Q: The target is the ATP synthase epsilon chain from Planctomycetota.

Target sequence: MTKTFDLEIITPMKTVFKGLVKNITAMGTQGSFGILIDHAPFITELQTSILTIKDEKDSTVSFAVDGGFFEMVANKAIVLADSCVTKEEIDIVKVREEKRSAEEALSKEEARGQKEHVMATLKRAETWLSLANK

Starting nanobody sequence: EVQLVESGGGLVQPGGSLTLSCAASGFTYPIYLMAWYRQAPGKKRELVAGVFRLGSTHYMDSVKGRFTISRDNAKNSVYLQMNSLRAEDTAVYYCAAIKIGEDGSYAKYWGQGTLVTVSS

Predicted complex (target, then binder):
Amino acid sequence: MTKTFDLEIITPMKTVFKGLVKNITAMGTQGSFGILIDHAPFITELQTSILTIKDEKDSTVSFAVDGGFFEMVANKAIVLADSCVTKEEIDIVKVREEKRSAEEALSKEEARGQKEHVMATLKRAETWLSLANK
Amino acid sequence: EVQLVESGGGLVQPGGSLTLSCAASGFTYPIYLMAWYRQAPGKKRELVAGVFRLGSTHYMDSVKGRFTISRDNAKNSVYLQMNSLRAEDTAVYYCAAIKIGEDGSYAKYWGQGTLVTVSS
């Protein structure tokens, strides 16, 4: 029987998830990582990416996270995300337009002084669409 | 208004030491997590070390055994003792603080940065 630990996913506005999980898979700034019960103290900044959990019923649940911070201490995991959405919350039409607009901005000279911002916008849109298409 | 002010950066020889300080003001409750990040020219900002509200610490692998993070609650300050410095440690170092509210929200704050240069 796989042991569970607590997870909270918190945004500046509210808690998006609070419950027991069997594992967490996510992408940190230094690479992908997996978290199980009794993991050592661990902290990392998260990339804009898909965060996946297995809940206590063995169902897989995925979140798209943009801007984030992960901490695991004493079998309690906390994700602090700037934005966090589920598949059902994604407006695919709106996000496709955001992607197209960001791609256009990257191809033009006007994005040079703001290349990092435009690339981040594109990565967020791609991440959202990746989750929506699962 | 919350502010984080870093100090202690400078030019140092390889093998040398520096102590970075970060003074936090404007917080009314204990800070959940204080951390140091760094950003070298042309590279992404990366987490160096963190100290949690209960005193537990975490370090990136390349600095373990050389850097020590500590916290002074009376002064509302966090410190990074950097020993055995290498050229690869050259970066702007940033202090970060995270407060988690009882309402299930959070706030993250950044300092302005302090430059550390390790060069002969």

A: The structures and binding effects described here are all computed, and would need measurements to confirm them.

Q: What does Gly104→Gln + Tyr106→Leu do in the nanobody's CDR3? The Gly104 backbone hydrogen-bonds to target Thr15, while Tyr106 lies against target Ile10, Thr11, Pro12, Leu80 and Ala81 and hydrogen-bonds to Ala81 and Asp82.

A: Predicted binding is weaker, so the starting design remains the incumbent, the best so far. The candidate has no reliable placement on the target. Leucine lacks tyrosine's ring and hydroxyl, a plausible cost, though either edit could be responsible.

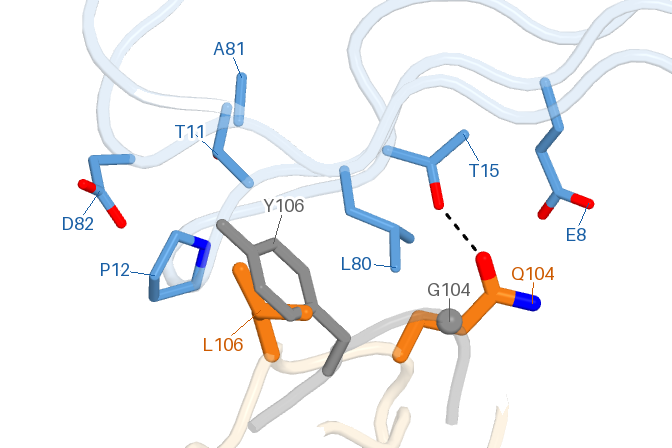
Gly104→Gln + Tyr106→Leu near target Thr15, Leu80 and Asp82, with old side chains gray, new ones orange and target residues blue. Here and below, any dashes link polar atoms that lie close in one sampled model; some don't hold up in repeat predictions, and the text doesn't count them.

Q: How about His58→Phe + Lys108→Asn? His58 in CDR2 touches target Ile43, and Lys108 in CDR3 has no steady partner.

A: This candidate scores below the incumbent. Its position on the target is uncertain, so contacts cannot tell us which edit matters.

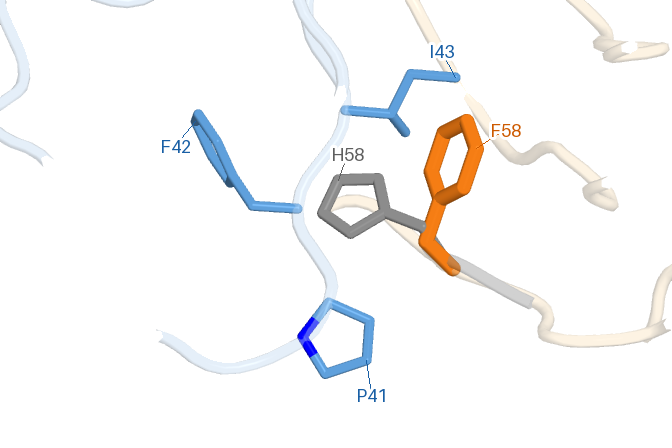
His58→Phe, overlaid on the earlier pose beside target Pro41, Phe42 and Ile43.

Q: And Ser105→Asp + Tyr106→Arg? Next to the tyrosine's broad contact, Ser105 only grazes target Ile10 through Met13.

A: The pair is predicted to diminish binding. No dependable complex emerges, but two new charges may be a poor match for this largely nonpolar patch.

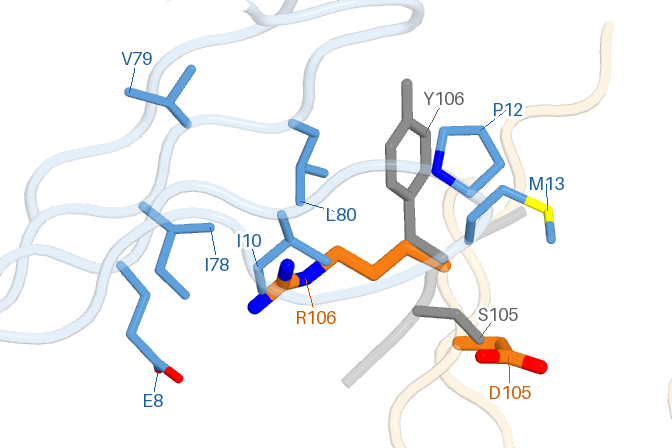
Ser105→Asp + Tyr106→Arg, overlaid on the earlier pose near target Ile10, Pro12 and Leu80.

Q: What happens with Leu33→Tyr + His58→Ser? Leu33 in CDR1 rests on target Phe69, and His58 on target Ile43.

A: The candidate is less likely to bind, by the model, and its pose is unresolved. Tyrosine might crowd target Phe69, or serine might be too short to cover Ile43.

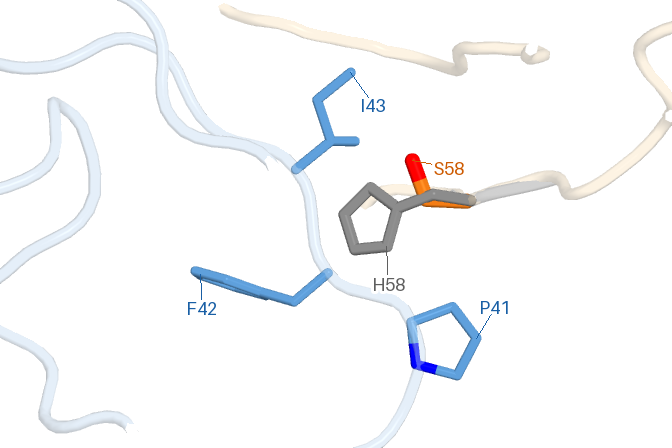
His58→Ser, superimposed on the earlier pose by target Pro41, Phe42 and Ile43.

Q: What about Ile100→Lys alone? This CDR3 isoleucine sits against target Ile10.

A: It scores below the incumbent. There is no trustworthy geometry to inspect, but trading a hydrophobic contact for a charge that prefers water is a likely cause.

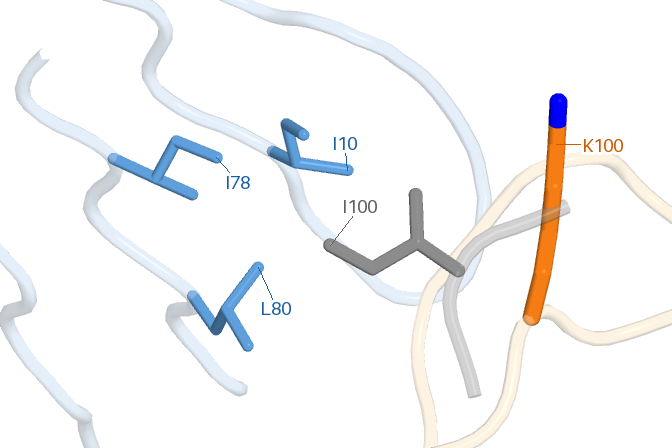
Ile100→Lys, overlaid on the earlier pose near target Ile10, Ile78 and Leu80.

Q: And Ile98→Val + Ile100→Asp? These CDR3 residues meet target Leu80 and Ile10, respectively.

A: Predicted binding is weaker, with no clear docking arrangement. Valine shortens one hydrophobic side chain and aspartate makes the other charged, so both contacts could suffer.

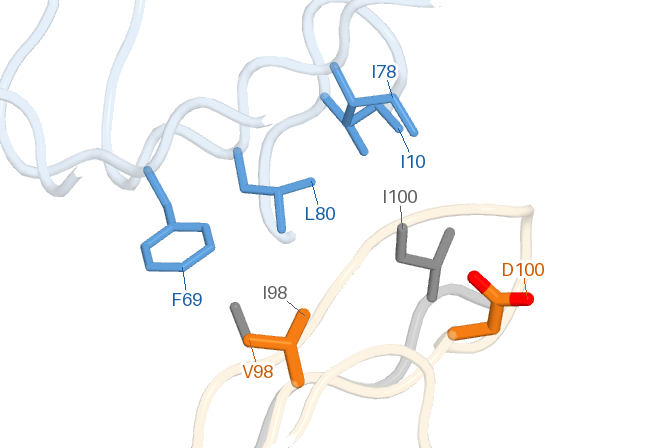
Ile98→Val + Ile100→Asp, superimposed on the earlier pose near target Ile10 and Leu80.

Q: How does Gly104→Asp + Tyr106→Arg fare? The glycine bonds to target Thr15, and the tyrosine spans the target segments around Pro12 and Leu80.

A: By the model, this candidate is less likely to bind, and the starting design stays. Its placement is unreliable. Flexible, charged arginine may substitute poorly for the ring, though aspartate's share is unknown.

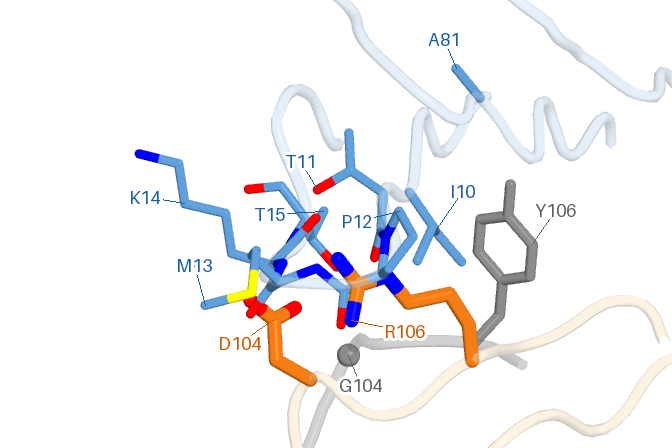
Gly104→Asp + Tyr106→Arg, overlaid on the earlier pose by target Pro12, Thr15 and Ala81.

Q: What does Ser56→Leu do? This CDR2 serine has no lasting contact with the target.

A: Predicted binding is far stronger, and this becomes the incumbent. Leu56 settles against target Pro41 and Ile43, probably shielding nonpolar surface that serine leaves exposed. Elsewhere, the backbones of binder Lys44 and Tyr59 gain hydrogen bonds to target Glu116 and Gln30, respectively.

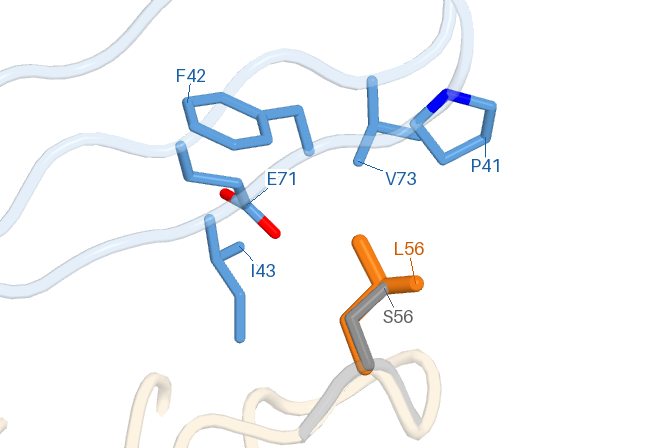
Ser56→Leu near target Pro41 and Ile43, with the old binder overlaid on the new pose.

Q: What of Tyr59→His + Ser105→Tyr? Tyr59 in CDR2 has that backbone bond to target Gln30, and Ser105 now leans on target Met13.

A: Together they score below the incumbent. His59 only brushes target Gln30, while Tyr105 covers target Pro12 and Met13, and binder Arg53 gains a salt bridge to target Glu71. The lost hydrogen bond may matter, but the contacts give no clear explanation.

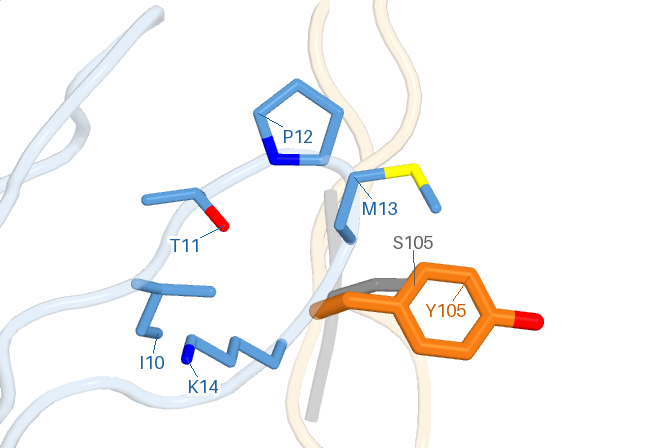
Ser105→Tyr beside target Pro12 and Met13.

Q: And Leu54→Ser + Gly101→Leu? Leu54 in CDR2 hardly reaches target Val73, and Gly101 in CDR3 has no steady partner.

A: The pair is predicted to boost binding, and both edits join the incumbent. Ser54 hydrogen-bonds to target Glu71, Leu101 makes no stable contact, and binder Tyr59 loses its bond to target Gln30. Replacing an underused leucine with a hydroxyl beside a carboxylate plausibly helps, although Leu101 could also influence the loop's shape.

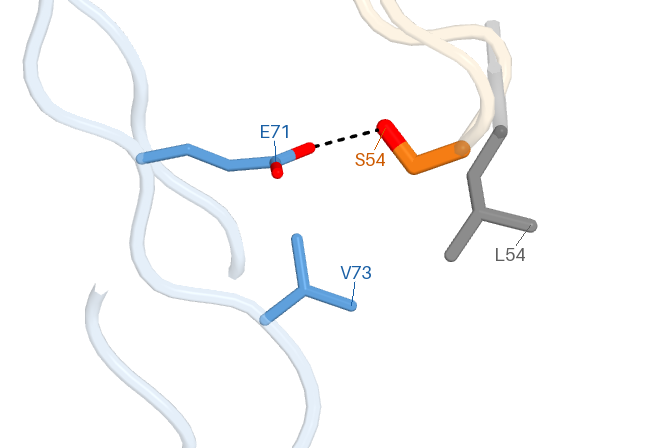
Leu54→Ser near target Glu71 and Val73.

Q: What comes of Gly104→Thr + Ser105→Met? Gly104 pairs its backbone with target Thr15, and Ser105 touches target Pro12 and Met13.

A: Predicted binding is far weaker. Both positions keep those contacts, and binder His58 loses one with target Glu45, which hardly explains so large a drop. Branched threonine might strain the loop, but that is conjecture.

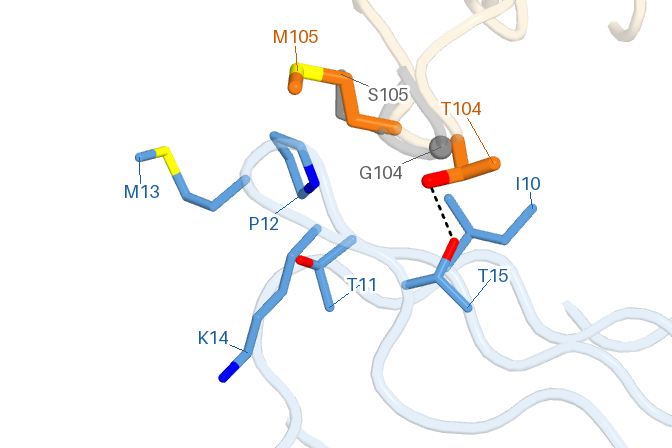
Gly104→Thr + Ser105→Met alongside target Pro12, Met13 and Thr15.

Q: How about Phe52→Val + Tyr59→Thr? In CDR2, Phe52 lies against target Ile43, Phe69 and Glu71, while Tyr59 skims target Gln30.

A: The candidate scores about level with the incumbent, which stays. Of those three target partners, Val52 keeps only Glu71, and Thr59 remains marginal. New contacts from binder Leu56 to target Phe42 and binder Asp61 to target Gln30 may offset the missing ring.

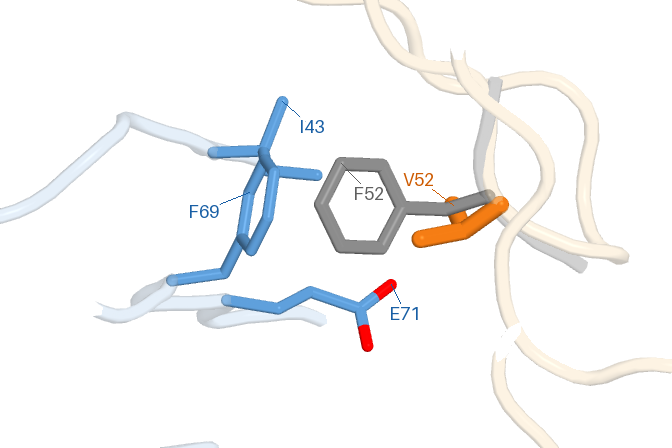
Phe52→Val near target Ile43, Phe69 and Glu71.

Q: And Lys99→Val? This CDR3 lysine makes no consistent target contact.

A: Predicted binding is essentially unchanged, and the edit is not kept. Valine finds no partner either, so this side chain probably contributes little to the interface.

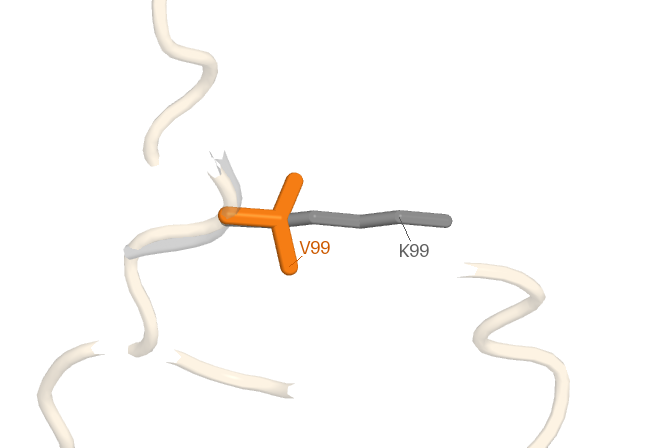
Lys99→Val, with no target residue close enough to draw.

Q: What about Tyr32→Gln + Leu56→Ser? Tyr32 in CDR1 hydrogen-bonds to target Glu71 and touches Ile78 and Leu80, while Leu56 covers target Pro41 and Ile43.

A: It is about as likely to bind, by the model, so the incumbent holds. Gln32 scarcely reaches the tyrosine's partners, but Ser56 now touches target Ile43 and hydrogen-bonds to Glu71, and binder Phe52 gains target Leu80. These contacts may compensate, suggesting that leucine's advantage at 56 depends on the surrounding residues.

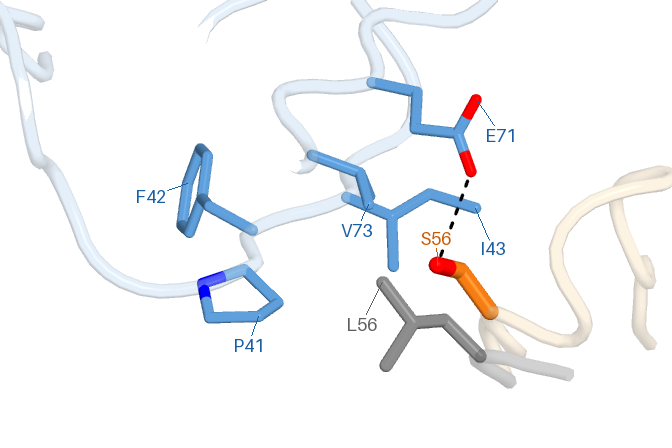
Leu56→Ser beside target Pro41, Ile43 and Glu71.

Q: What does Leu33→Tyr + Tyr106→His do? Leu33 meets target Phe69, and Tyr106 nestles by target Pro12 and Leu80, hydrogen-bonding to Thr11, Ala81 and Asp82.

A: This scores far below the incumbent and yields no convincing pose. The smaller histidine probably cannot match tyrosine's reach, and extra bulk at 33 may add to the cost.

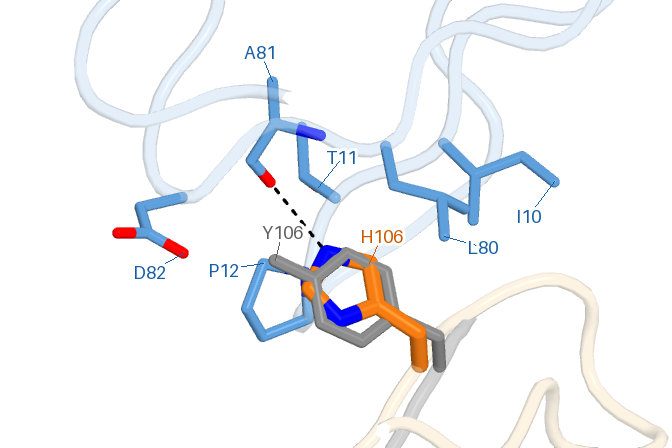
Tyr106→His among target Pro12, Leu80, Ala81 and Asp82.

Q: And Tyr32→Gln + His58→Leu? Tyr32 contacts target Glu71, Ile78 and Leu80, and His58 lies along target Ile43, Thr44 and Glu45.

A: Predicted binding is stronger, and both edits carry forward. Leu58 keeps target Ile43 and Thr44 and trades Glu45 for Phe69. Gln32 makes only faint contact, and binder Phe52 again gains target Leu80. Since Gln32 also appears in a level candidate, leucine's fit to this hydrophobic patch is the likelier cause, though no candidate isolates it.

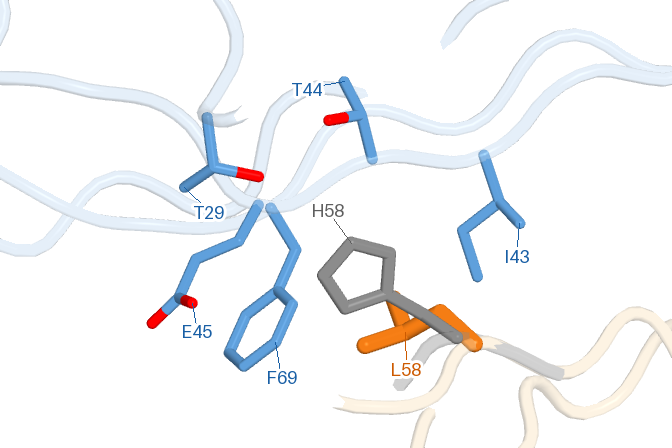
His58→Leu near target Ile43, Thr44, Glu45 and Phe69.

Q: How does Ser105→Tyr + Tyr106→Met fare? Ser105 touches target Met13, while Tyr106 contacts target Ile10 through Pro12 and Leu80 through Asp82.

A: These edits are predicted to diminish binding. Tyr105 meets target Met13 and Lys14. Met106 retains target Thr11, Pro12 and Leu80 but loses Ile10 and the hydrogen bonds to Ala81 and Asp82. Binder Phe52 and Ile98 also slip off target Leu80. Hydrophobic bulk alone seems not to replace tyrosine at 106.

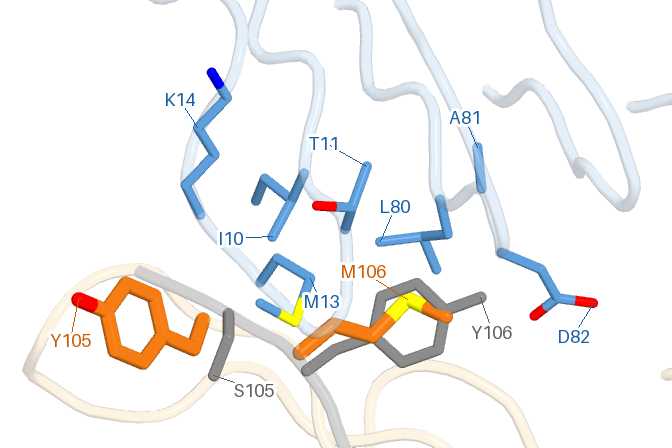
Ser105→Tyr + Tyr106→Met by target Met13, Lys14, Leu80 and Asp82.

Q: What about Gly104→Arg, where the backbone bonds to target Thr15?

A: It scores about the same, leaving the incumbent in place. Arg104 preserves the backbone bonds and forms a salt bridge with target Glu8, but sits near the like charge of target Lys18. Attraction and repulsion may cancel, and glycine itself appears dispensable.

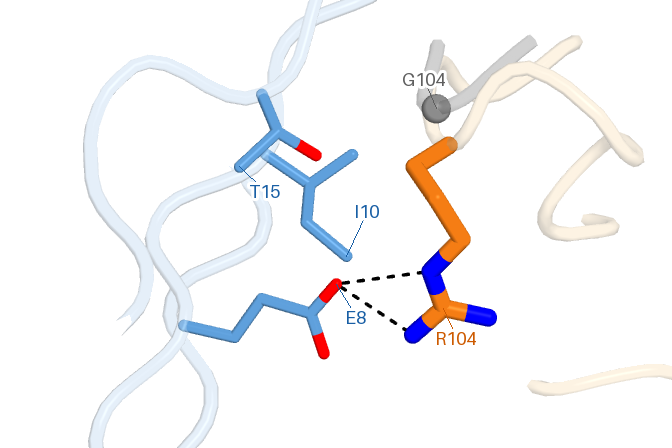
Gly104→Arg near target Glu8, Ile10 and Thr15.

Q: Which design comes out best overall?

A: The one carrying Tyr32→Gln + Leu54→Ser + Ser56→Leu + His58→Leu + Gly101→Leu. Its predicted binding is far stronger than the starting design's, and its interface is modelled with confidence.

Its sequence: EVQLVESGGGLVQPGGSLTLSCAASGFTYPIQLMAWYRQAPGKKRELVAGVFRSGLTLYMDSVKGRFTISRDNAKNSVYLQMNSLRAEDTAVYYCAAIKILEDGSYAKYWGQGTLVTVSS

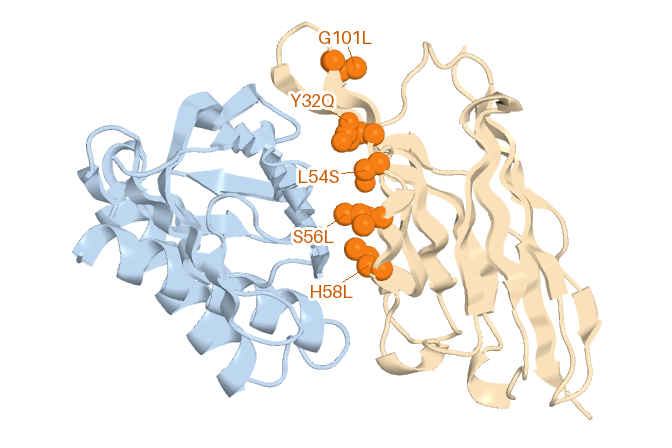
The whole final complex, with the target pale blue, the binder pale orange and side chains that differ from the start as orange spheres.

Q: So what does this target want from a binder?

A: The predictions favor hydrophobic coverage of its strands, supported by a few hydrogen bonds. In CDR3, that means Tyr106 reaching from target Pro12 to Asp82, nonpolar Ile98 and Ile100 over target Leu80 and Ile10, and a backbone at 104 that pairs with target Thr15.

Around target Pro41, Ile43 and Phe69, they favor leucines at binder positions 33, 56 and 58, with a small hydrogen-bond donor at 54 facing target Glu71. Binder Phe52 links the two patches, although it and Leu56 can each give way to a smaller residue in certain combinations.

They argue against a charge at 100, against Thr104 with Met105, and against replacing Tyr106 or enlarging Leu33, though those last two changes only appear alongside other edits. An added salt bridge or a bigger side chain is no guarantee of stronger predicted binding.